Substitutions in an antibody Fv directed at cold shock-like protein 7.0

The target is cold shock-like protein 7.0 from Actinomycetes: MTSDPNAIASAKQRHGHVEWFNQASGFGFIAPDGDGPSVFVHHSEIAGSGFRTLDDGELVTYDLDLTTHPPQARNVHKNTRTRRTRAEIT

The starting Fv, with each chain numbered sequentially, is: VH: QVQLVQSGAEVKKPGSSVKVSCKASGGTFSDAFISWVRQAPGQGLEYLGWIRVKSGNTKYNEKFKGRVTITADKSTSTAYMELSSLRSEDTAVYYCARGLSTSDSDDGSDYWGQGTMVTVSS VL: DVVMTQSPLSLPVTLGQPASISCRSSQSLLLYPDITSLYWFQQRPGQSPRRLIYKVSNRDSGVPDRFSGSGSGTDFTLKISRVEAEDVGVYYCMQFLVTTATFGQGTKLEIK

Structure prediction before any mutation:
Amino acid sequence: MTSDPNAIASAKQRHGHVEWFNQASGFGFIAPDGDGPSVFVHHSEIAGSGFRTLDDGELVTYDLDLTTHPPQARNVHKNTRTRRTRAEIT
Amino acid sequence: QVQLVQSGAEVKKPGSSVKVSCKASGGTFSDAFISWVRQAPGQGLEYLGWIRVKSGNTKYNEKFKGRVTITADKSTSTAYMELSSLRSEDTAVYYCARGLSTSDSDDGSDYWGQGTMVTVSS
Amino acid sequence: DVVMTQSPLSLPVTLGQPASISCRSSQSLLLYPDITSLYWFQQRPGQSPRRLIYKVSNRDSGVPDRFSGSGSGTDFTLKISRVEAEDVGVYYCMQFLVTTATFGQGTKLEIK
């Protein structure tokens, strides 16, 4: 059994929440789960169609691109599922 | 037309705290980043931190870690900056501002409060 | 931390002559193509600061066209094509690359 490409992407995927996003300028920052510096996000990396934007506090997944300075979020997906979380309690 | 009106001058003793208010009118307060900037007499500008009003999210200059708290009250359209454990070096004019950078206002205007003088002396 | 270094710190200028202020950052301010987080502010004597230039070269509303900004990466310049009496004050560059902003030391412009 070779490595599943989805498993590798899943292992590389990061989780975070939108720290802020300026809809007029089309960019913002994601606060990663755990420790780490905020990650730049450009509207062109937001998955979906139409006007690509994010809302403050929105839960997202993304690939961390360390080849740029500052590091950037790629392939940003909104968490559209209703969730019940214990993590915010602890 | 956004206007930011700050509370009046304060004289404080070392070791105490000060809380400066910044009341906004015009524009949409909930969409704002409110920044706090200070300027010691005869000196340059020093950035303290910001609050994103709609989320309550804050970031602080590490130099002031643990001493600065920035808050906002949406119901009164007022932001606050509290600085604790005051020292004589904290004597400065404290400004609130909106629209300082692309993150807050692109292609727009910036808006500053009139400044609040805080004097720390024994 | 991103360090912003301005030169000169004091700039006496003859009325009607050009002025030029340099700002250097300790690291690139390029966030993305067409997005460089470099700003210029003016503070007239006794007043609150105001922004003049955003994203290197874009003038804020109401800023006279004698003010222009240029530069890229780590080196930036504010120019005033013909200095007027109302231009007296202190000029600051500012970066806002990631979490918080940093100002340069300021350049005091005076009419000599």
């Amino acid at each position: 059994m070779t490595s599943d490409p989805n498993a590798i992407a899943s292992a590389k995927q990061r989780h975070g929440h939108v720290e802020w996003f300026n809809q007029a300028s089309g960019f913002g920052f994601i606060a990663p789960d755990g420790d780490g510096p905020s990650v730049f996000v450009h509207h062109s990396e937001i998955a979906g169609s139409g006007f690509r934007t994010l809302d403050d506090g929105e839960l997202v997944t993304y690939d961390l691109d360390l080849t740029t300075h500052p590091p950037q979020a790629r392939n940003v997906h909104k968490n559209t599922r209703t969730r019940r979380t214990r993590a915010e309690i602890t | 037309q956004v206007q930011l009106v700050q509370s009046g001058a304060e004289v404080k003793k070392p070791g105490s705290s000060v809380k400066v208010s910044c009341k906004a009118s015009g524009g949409t307060f909930s969409d704002a980043f409110i920044s706090w900037v200070r300027q010691a007499p005869g000196q340059g500008l020093e950035y303290l931190g910001w609050i994103r009003v709609k989320s309550g999210n804050t970031k602080y200059n590490e130099k002031f870690k643990g001493r600065v708290t920035i808050t906002a009250d949406k119901s009164t359209s007022t932001a606050y900056m509290e600085l604790s454990s005051l020292r004589s070096e904290d004597t400065a004019v404290y400004y609130c501002a909106r629209g300082l950078s692309t993150s807050d206002s692109d292609d727009g205007s910036d808006y500053w409060g009139q400044g609040t003088m805080v004097t720390v002396s024994s | 931390d991103v360090v912003m270094t301005q030169s000169p710190l004091s700039l006496p200028v003859t009325l009607g002559q050009p002025a030029s202020i340099s700002c250097r950052s300790s690291q690139s301010l390029l966030l993305y193509p067409d997005i460089t987080s470099l700003y210029w502010f003016q503070q007239r004597p006794g007043q609150s600061p105001r922004r003049l230039i955003y994203k290197v070269s874009n003038r804020d509303s109401g800023v006279p066209d004698r003010f222009s900004g240029s530069g890229s990466g780590t080196d930036f310049t504010l120019k005033i094509s013909r200095v007027e009496a109302e231009d007296v004050g202190v000029y600051y560059c500012m970066q806002f690359l990631v979490t918080t902003a940093t100002f340069g030391q300021g350049t005091k412009l005076e009419i000599k």

All structures and binding effects described here are predicted by computation rather than measured.

The first variant carries heavy N57D + light Y32W, and its predicted engagement of the target is essentially unchanged. Heavy Asn57 only grazes target Glu19. The aspartate gains a hydrogen bond to target His17 but puts a negative charge beside Glu19. Light Trp32 keeps the tyrosine's packing against target Phe40, His42 and Gln72 and its hydrogen bond to His42, while dropping the one to Ser44. Heavy Trp50 also loses its packing against target Trp20. Gains and losses may cancel, and the starting design remains the running best.

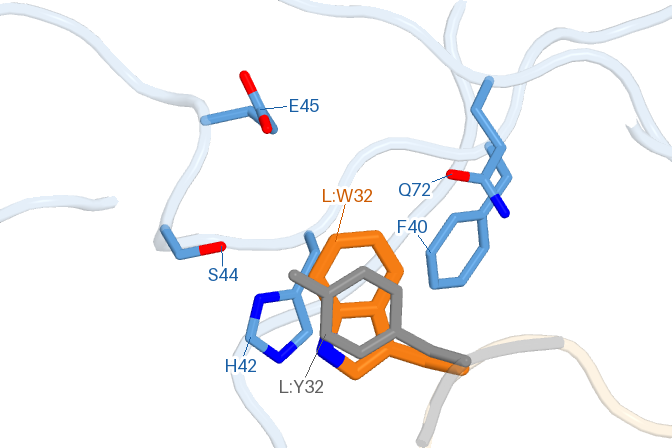
Light Y32W is shown near target Phe40, His42, Ser44 and Gln72, with the old side chain gray, the new one orange and target residues blue. These views use one predicted model apiece and draw its polar contacts as dashes; the text follows the consensus of the predictions, so the two can differ.

The heavy N57H + light I35L variant is built from the running best and is predicted to be neither stronger nor weaker. Heavy His57 rests against target Glu19, light Leu35 reaches target Phe40 as well as Phe27, and light Val98 now meets target Phe29. Extra contacts evidently need not improve a design, and neither substitution is kept.

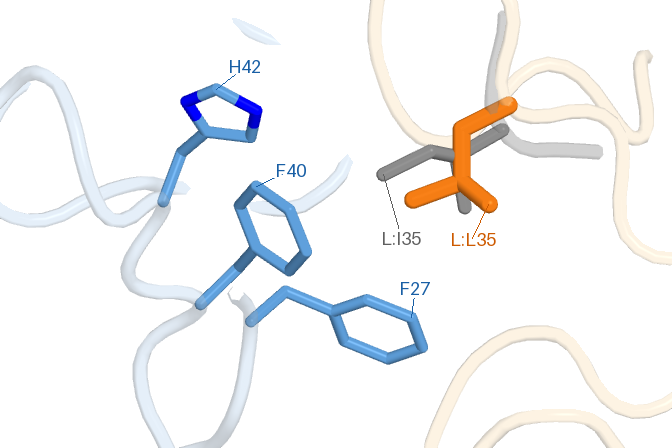
Light I35L is shown with target Phe27, Phe40 and His42.

The binder with heavy F33L + light L31I is predicted to underperform the running best. Heavy Phe33 lies against target Trp20, whereas the smaller leucine makes no lasting contact. Light Ile31 touches target Phe40 and Pro70 just as leucine does. The lost aromatic pairing is thus the likelier cause, although the two substitutions are not tested separately.

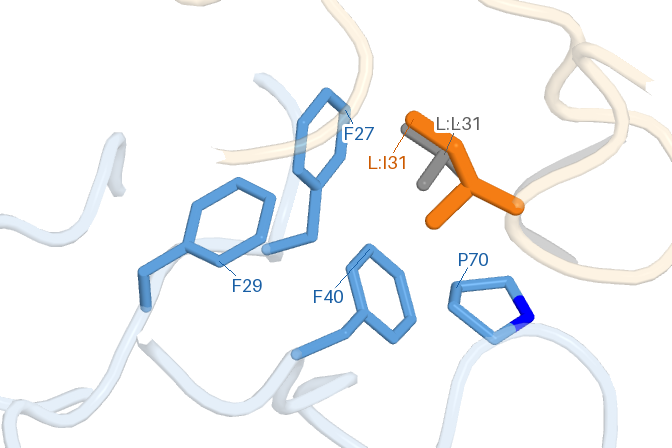
Light L31I is shown with target Phe27, Phe29, Phe40 and Pro70.

With heavy F33M + light Y32S, predicted engagement of the target wanes. This variant cannot be placed reliably on the target, so only the old contacts offer clues. Two aromatic rings disappear, one facing target Trp20 and the other target Phe40 and His42. Methionine lacks a flat face, and serine is probably too short to replace the tyrosine. Either loss could matter.

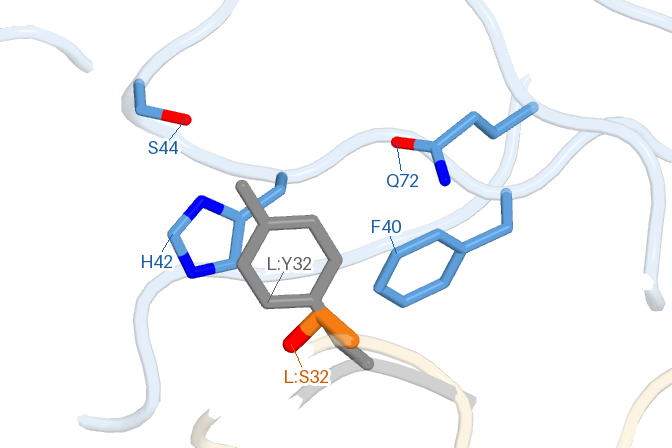
Light Y32S is shown with target Phe40, His42, Ser44 and Gln72.

The heavy R52H variant, made from the same running best, is by far the weaker binder in the prediction. Heavy Arg52 lies against target Asp56 and forms a salt bridge with it. Histidine is shorter and mostly uncharged at neutral pH, so it probably cannot sustain that pairing. The variant's binding geometry is uncertain, but this single substitution shows how much the design depends on the arginine.

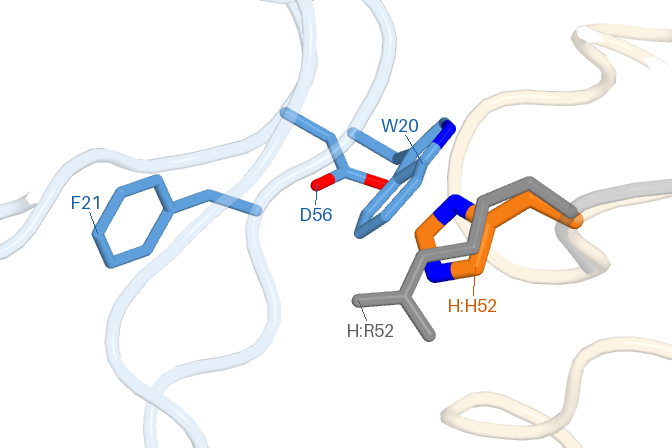
Heavy R52H is overlaid on the earlier design's pose, near target Trp20, Phe21 and Asp56.

The binder with heavy R52L + heavy N57K is expected to fall far short of the running best. No dependable model of the complex emerges. Leucine cannot form the salt bridge to target Asp56, and any attraction between heavy Lys57 and target Glu19 is apparently too little to compensate.

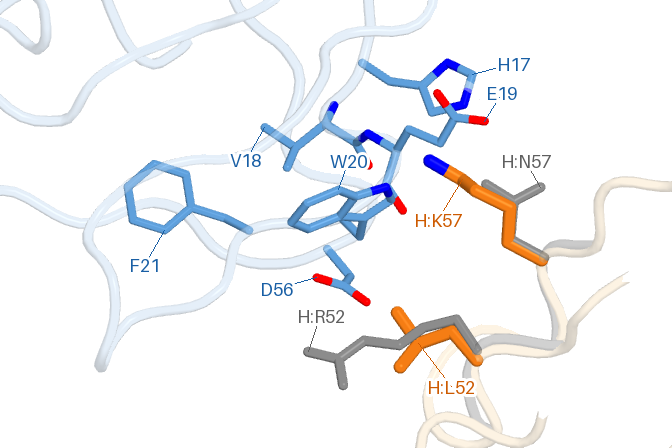
Heavy R52L + heavy N57K is overlaid on the earlier design's pose, near target His17, Glu19, Trp20 and Asp56.

With light T99N, predicted engagement of the target intensifies. Light Thr99 scarcely reaches target Ser38, whereas asparagine, whose polar amide extends farther, forms a hydrogen bond with it. Neighboring light Val98 also settles against target Phe29. Because that packing appeared earlier without a net benefit, the hydrogen bond is the more plausible explanation. This variant becomes the running best.

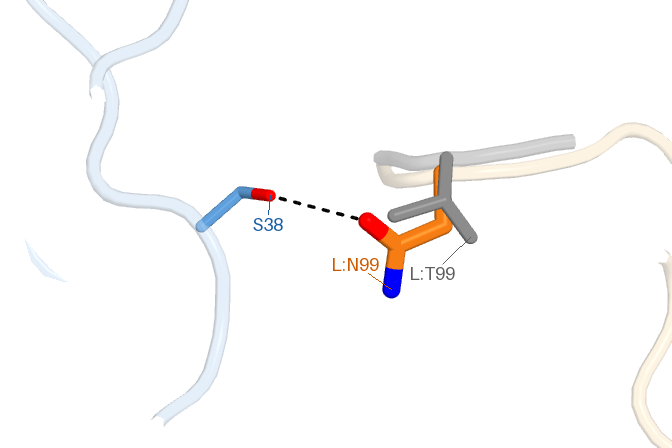
Light T99N is shown with target Ser38.

The heavy R52I + heavy G56Q + light L31W variant is built from the new running best and is computed to be a much weaker binder. Its placement on the target is unresolved. Losing heavy Arg52 could be explanation enough, but tryptophan may also crowd the space that light Leu31 fills among target Phe29, Phe40 and Pro70. Heavy Gly56 has no stable contact to lose, and the glutamine's effect is unknown.

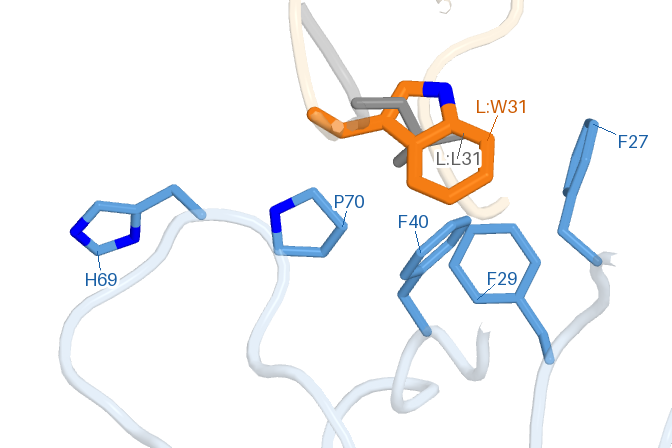
Light L31W is overlaid on the earlier design's pose, near target Phe27, Phe29, Phe40 and Pro70.

The binder with heavy D106S + light L31E + light N99D is predicted to trail the running best by a wide margin. Again the new contacts cannot be assigned. Glutamate would bring a charge into the nonpolar surroundings of light Leu31, where shedding water is costly. Aspartate may disturb the hydrogen bond between light Asn99 and target Ser38. Heavy Asp106 only brushes target Ser25, making its replacement a less obvious cause.

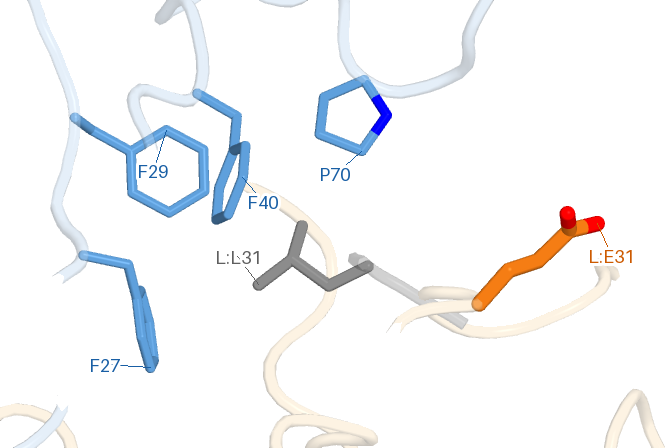
Light L31E is overlaid on the earlier design's pose, near target Phe27, Phe29, Phe40 and Pro70.

With heavy T102L + heavy S103G + light F96E, modelled engagement of the target strengthens. Heavy Thr102 packs only against target Phe27, whereas leucine spans Trp20 and Phe27, a good match of hydrocarbon to aromatic rings. Heavy Gly103 trades the serine's contact with target Trp20 for a backbone hydrogen bond to target Asn22, which the backbones of heavy Leu102 and Asp104 also engage. New hydrogen bonds join heavy Lys59 to target Ser38 and light Asn99 to target Glu19, while light Val98 leaves target Phe29. Light position 96 makes no consistent contact before or after, so the heavy substitutions probably matter more, though none is isolated. All three pass into the running best.

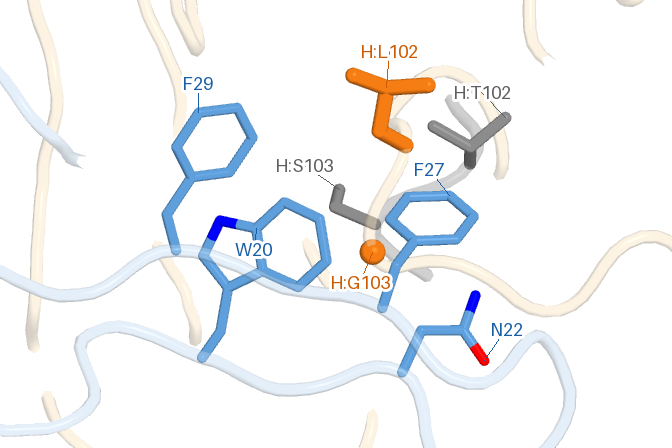
Heavy T102L + heavy S103G is shown with target Trp20, Asn22, Phe27 and Phe29.

The heavy W50Y + light V98Y variant, derived from that design, is predicted to be the stronger binder. Light Val98 has no firm contact, but the larger tyrosine reaches target Pro37 and Pro70, and aromatic rings often pack well against proline. Heavy Tyr50 largely gives up the tryptophan's contact with target Trp20. Elsewhere, heavy Ser55 meets target Asp56, heavy Leu102 extends to target Phe29, and light Leu31 exchanges packing against target Pro70 for a backbone hydrogen bond to Gln72. Heavy Asp104 loses its bond to target Asn22, and light Tyr32 its packing against target Gln72. The proline contacts plausibly contribute, but credit belongs to the pair, and both substitutions are carried forward.

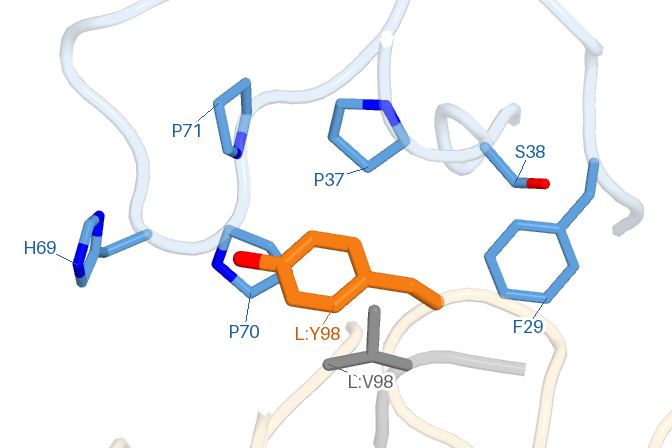
Light V98Y is shown with target Phe29, Pro37, Ser38 and Pro70.

The binder with heavy L102N + heavy G103H underperforms the running best in the prediction. Heavy Leu102 covers target Trp20, Phe27 and Phe29, while the polar asparagine retains only Phe27. Heavy His103 keeps the backbone bond to target Asn22 and touches Trp20, and heavy Asp104 and light Leu31 regain their earlier contacts. These additions seem not to repay the loss of leucine's packing.

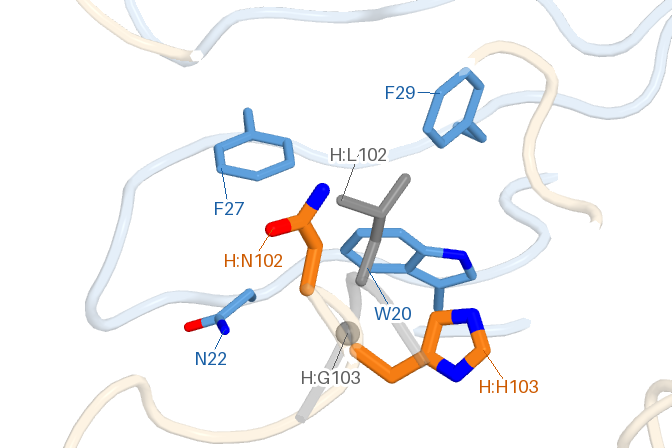
Heavy L102N + heavy G103H is shown with target Trp20, Asn22, Phe27 and Phe29.

With heavy L102D + heavy G103A + light Y32W, computed engagement of the target weakens. Heavy Asp102 makes a backbone hydrogen bond to target Asn22 but keeps only Phe27 of the aromatic cluster. Heavy Ala103 touches target Trp20 instead of bonding to Asn22. Heavy Ser55 also leaves target Asp56, and heavy Asn57 loses a hydrogen bond to the backbone of target Glu19. Light Trp32 preserves the tyrosine's contacts and adds target Gln72, which points to the heavy substitutions as the likelier cause.

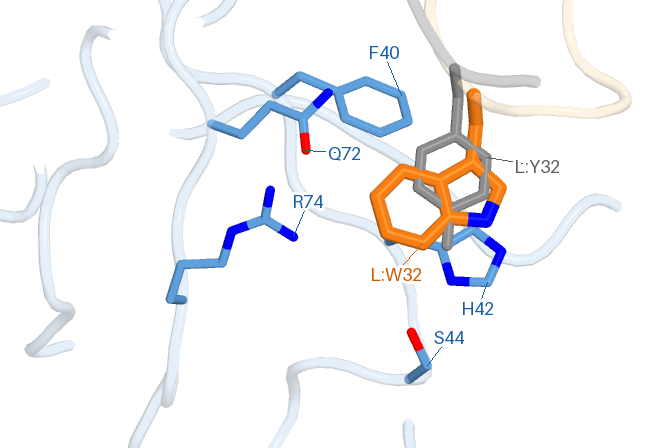
Light Y32W is shown with target Phe40, His42, Ser44, Gln72 and Arg74.

The light S37A variant is built from the running best, and its predicted binding is about the same. Neither serine nor alanine holds a contact with the target here, so removing the hydroxyl probably changes little. The substitution is not kept.

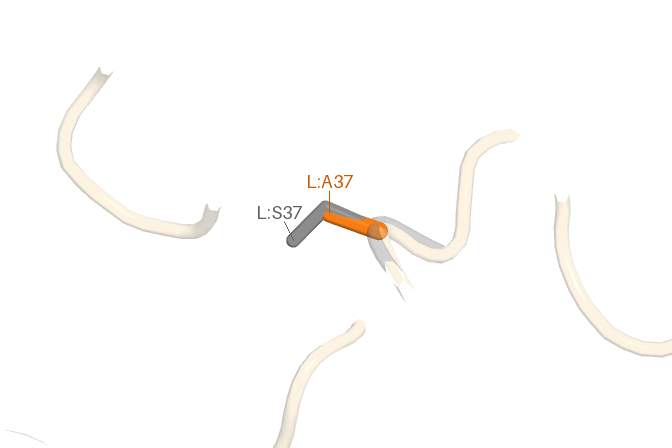
Light S37A is shown with no target residue near enough to draw.

The binder with heavy R52P + heavy L102V + light L97R is predicted to perform far below the running best. Its structure on the target is too uncertain to interpret, but each substitution threatens an existing contact. Proline removes the salt bridge to target Asp56, valine has less reach toward the target's aromatic cluster, and arginine adds charge where light Leu97 rests against target Pro70. Losing heavy Arg52 could alone account for a drop this large.

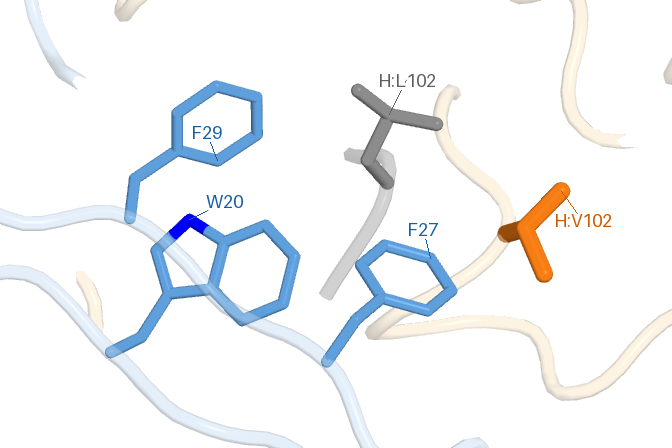
Heavy L102V is overlaid on the earlier design's pose, near target Trp20, Phe27 and Phe29.

The best design overall carries heavy W50Y + T102L + S103G and light F96E + V98Y + T99N. Its interface is modelled with confidence, and it is predicted to bind far better than the starting Fv.

Its sequence is: VH: QVQLVQSGAEVKKPGSSVKVSCKASGGTFSDAFISWVRQAPGQGLEYLGYIRVKSGNTKYNEKFKGRVTITADKSTSTAYMELSSLRSEDTAVYYCARGLSLGDSDDGSDYWGQGTMVTVSS VL: DVVMTQSPLSLPVTLGQPASISCRSSQSLLLYPDITSLYWFQQRPGQSPRRLIYKVSNRDSGVPDRFSGSGSGTDFTLKISRVEAEDVGVYYCMQELYNTATFGQGTKLEIK

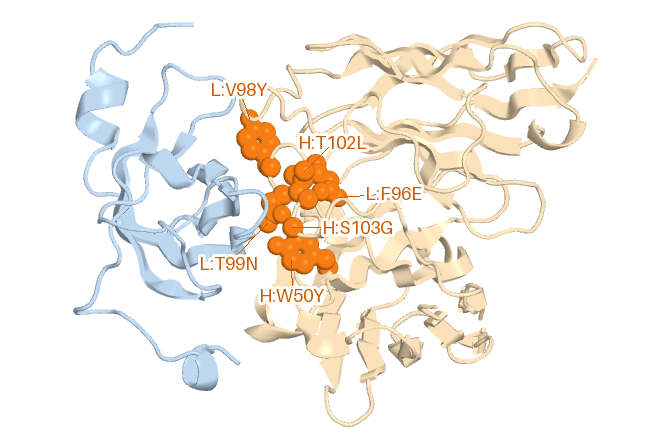
The final complex is shown with the target pale blue, the binder pale orange and the side chains that differ from the start as orange spheres.

Against this target, the predictions favor covering the exposed aromatic residues with nonpolar side chains. Heavy Leu102 spans target Trp20, Phe27 and Phe29, supported by an aromatic ring at heavy 33 and aliphatic residues at light 31 and 35. Light 32 suits tyrosine, and apparently tolerates tryptophan, against target Phe40 and His42, while light Leu97 and Tyr98 cover the target's nearby prolines.

Among polar contacts, the predictions most clearly favor arginine at heavy 52, opposite target Asp56, and asparagine at light 99, which in the final design bonds to target Glu19 and Trp20. Heavy Lys59 pairs with target Glu19, heavy Asn57 bonds to the target's backbone, and the backbone of heavy Gly103 meets target Asn22. The change most clearly to avoid is replacing heavy Arg52. On the less certain evidence of combined substitutions, the predictions also disfavor polar or charged residues at heavy 102, charge or great bulk at light 31, and removal of the rings at heavy 33 and light 32.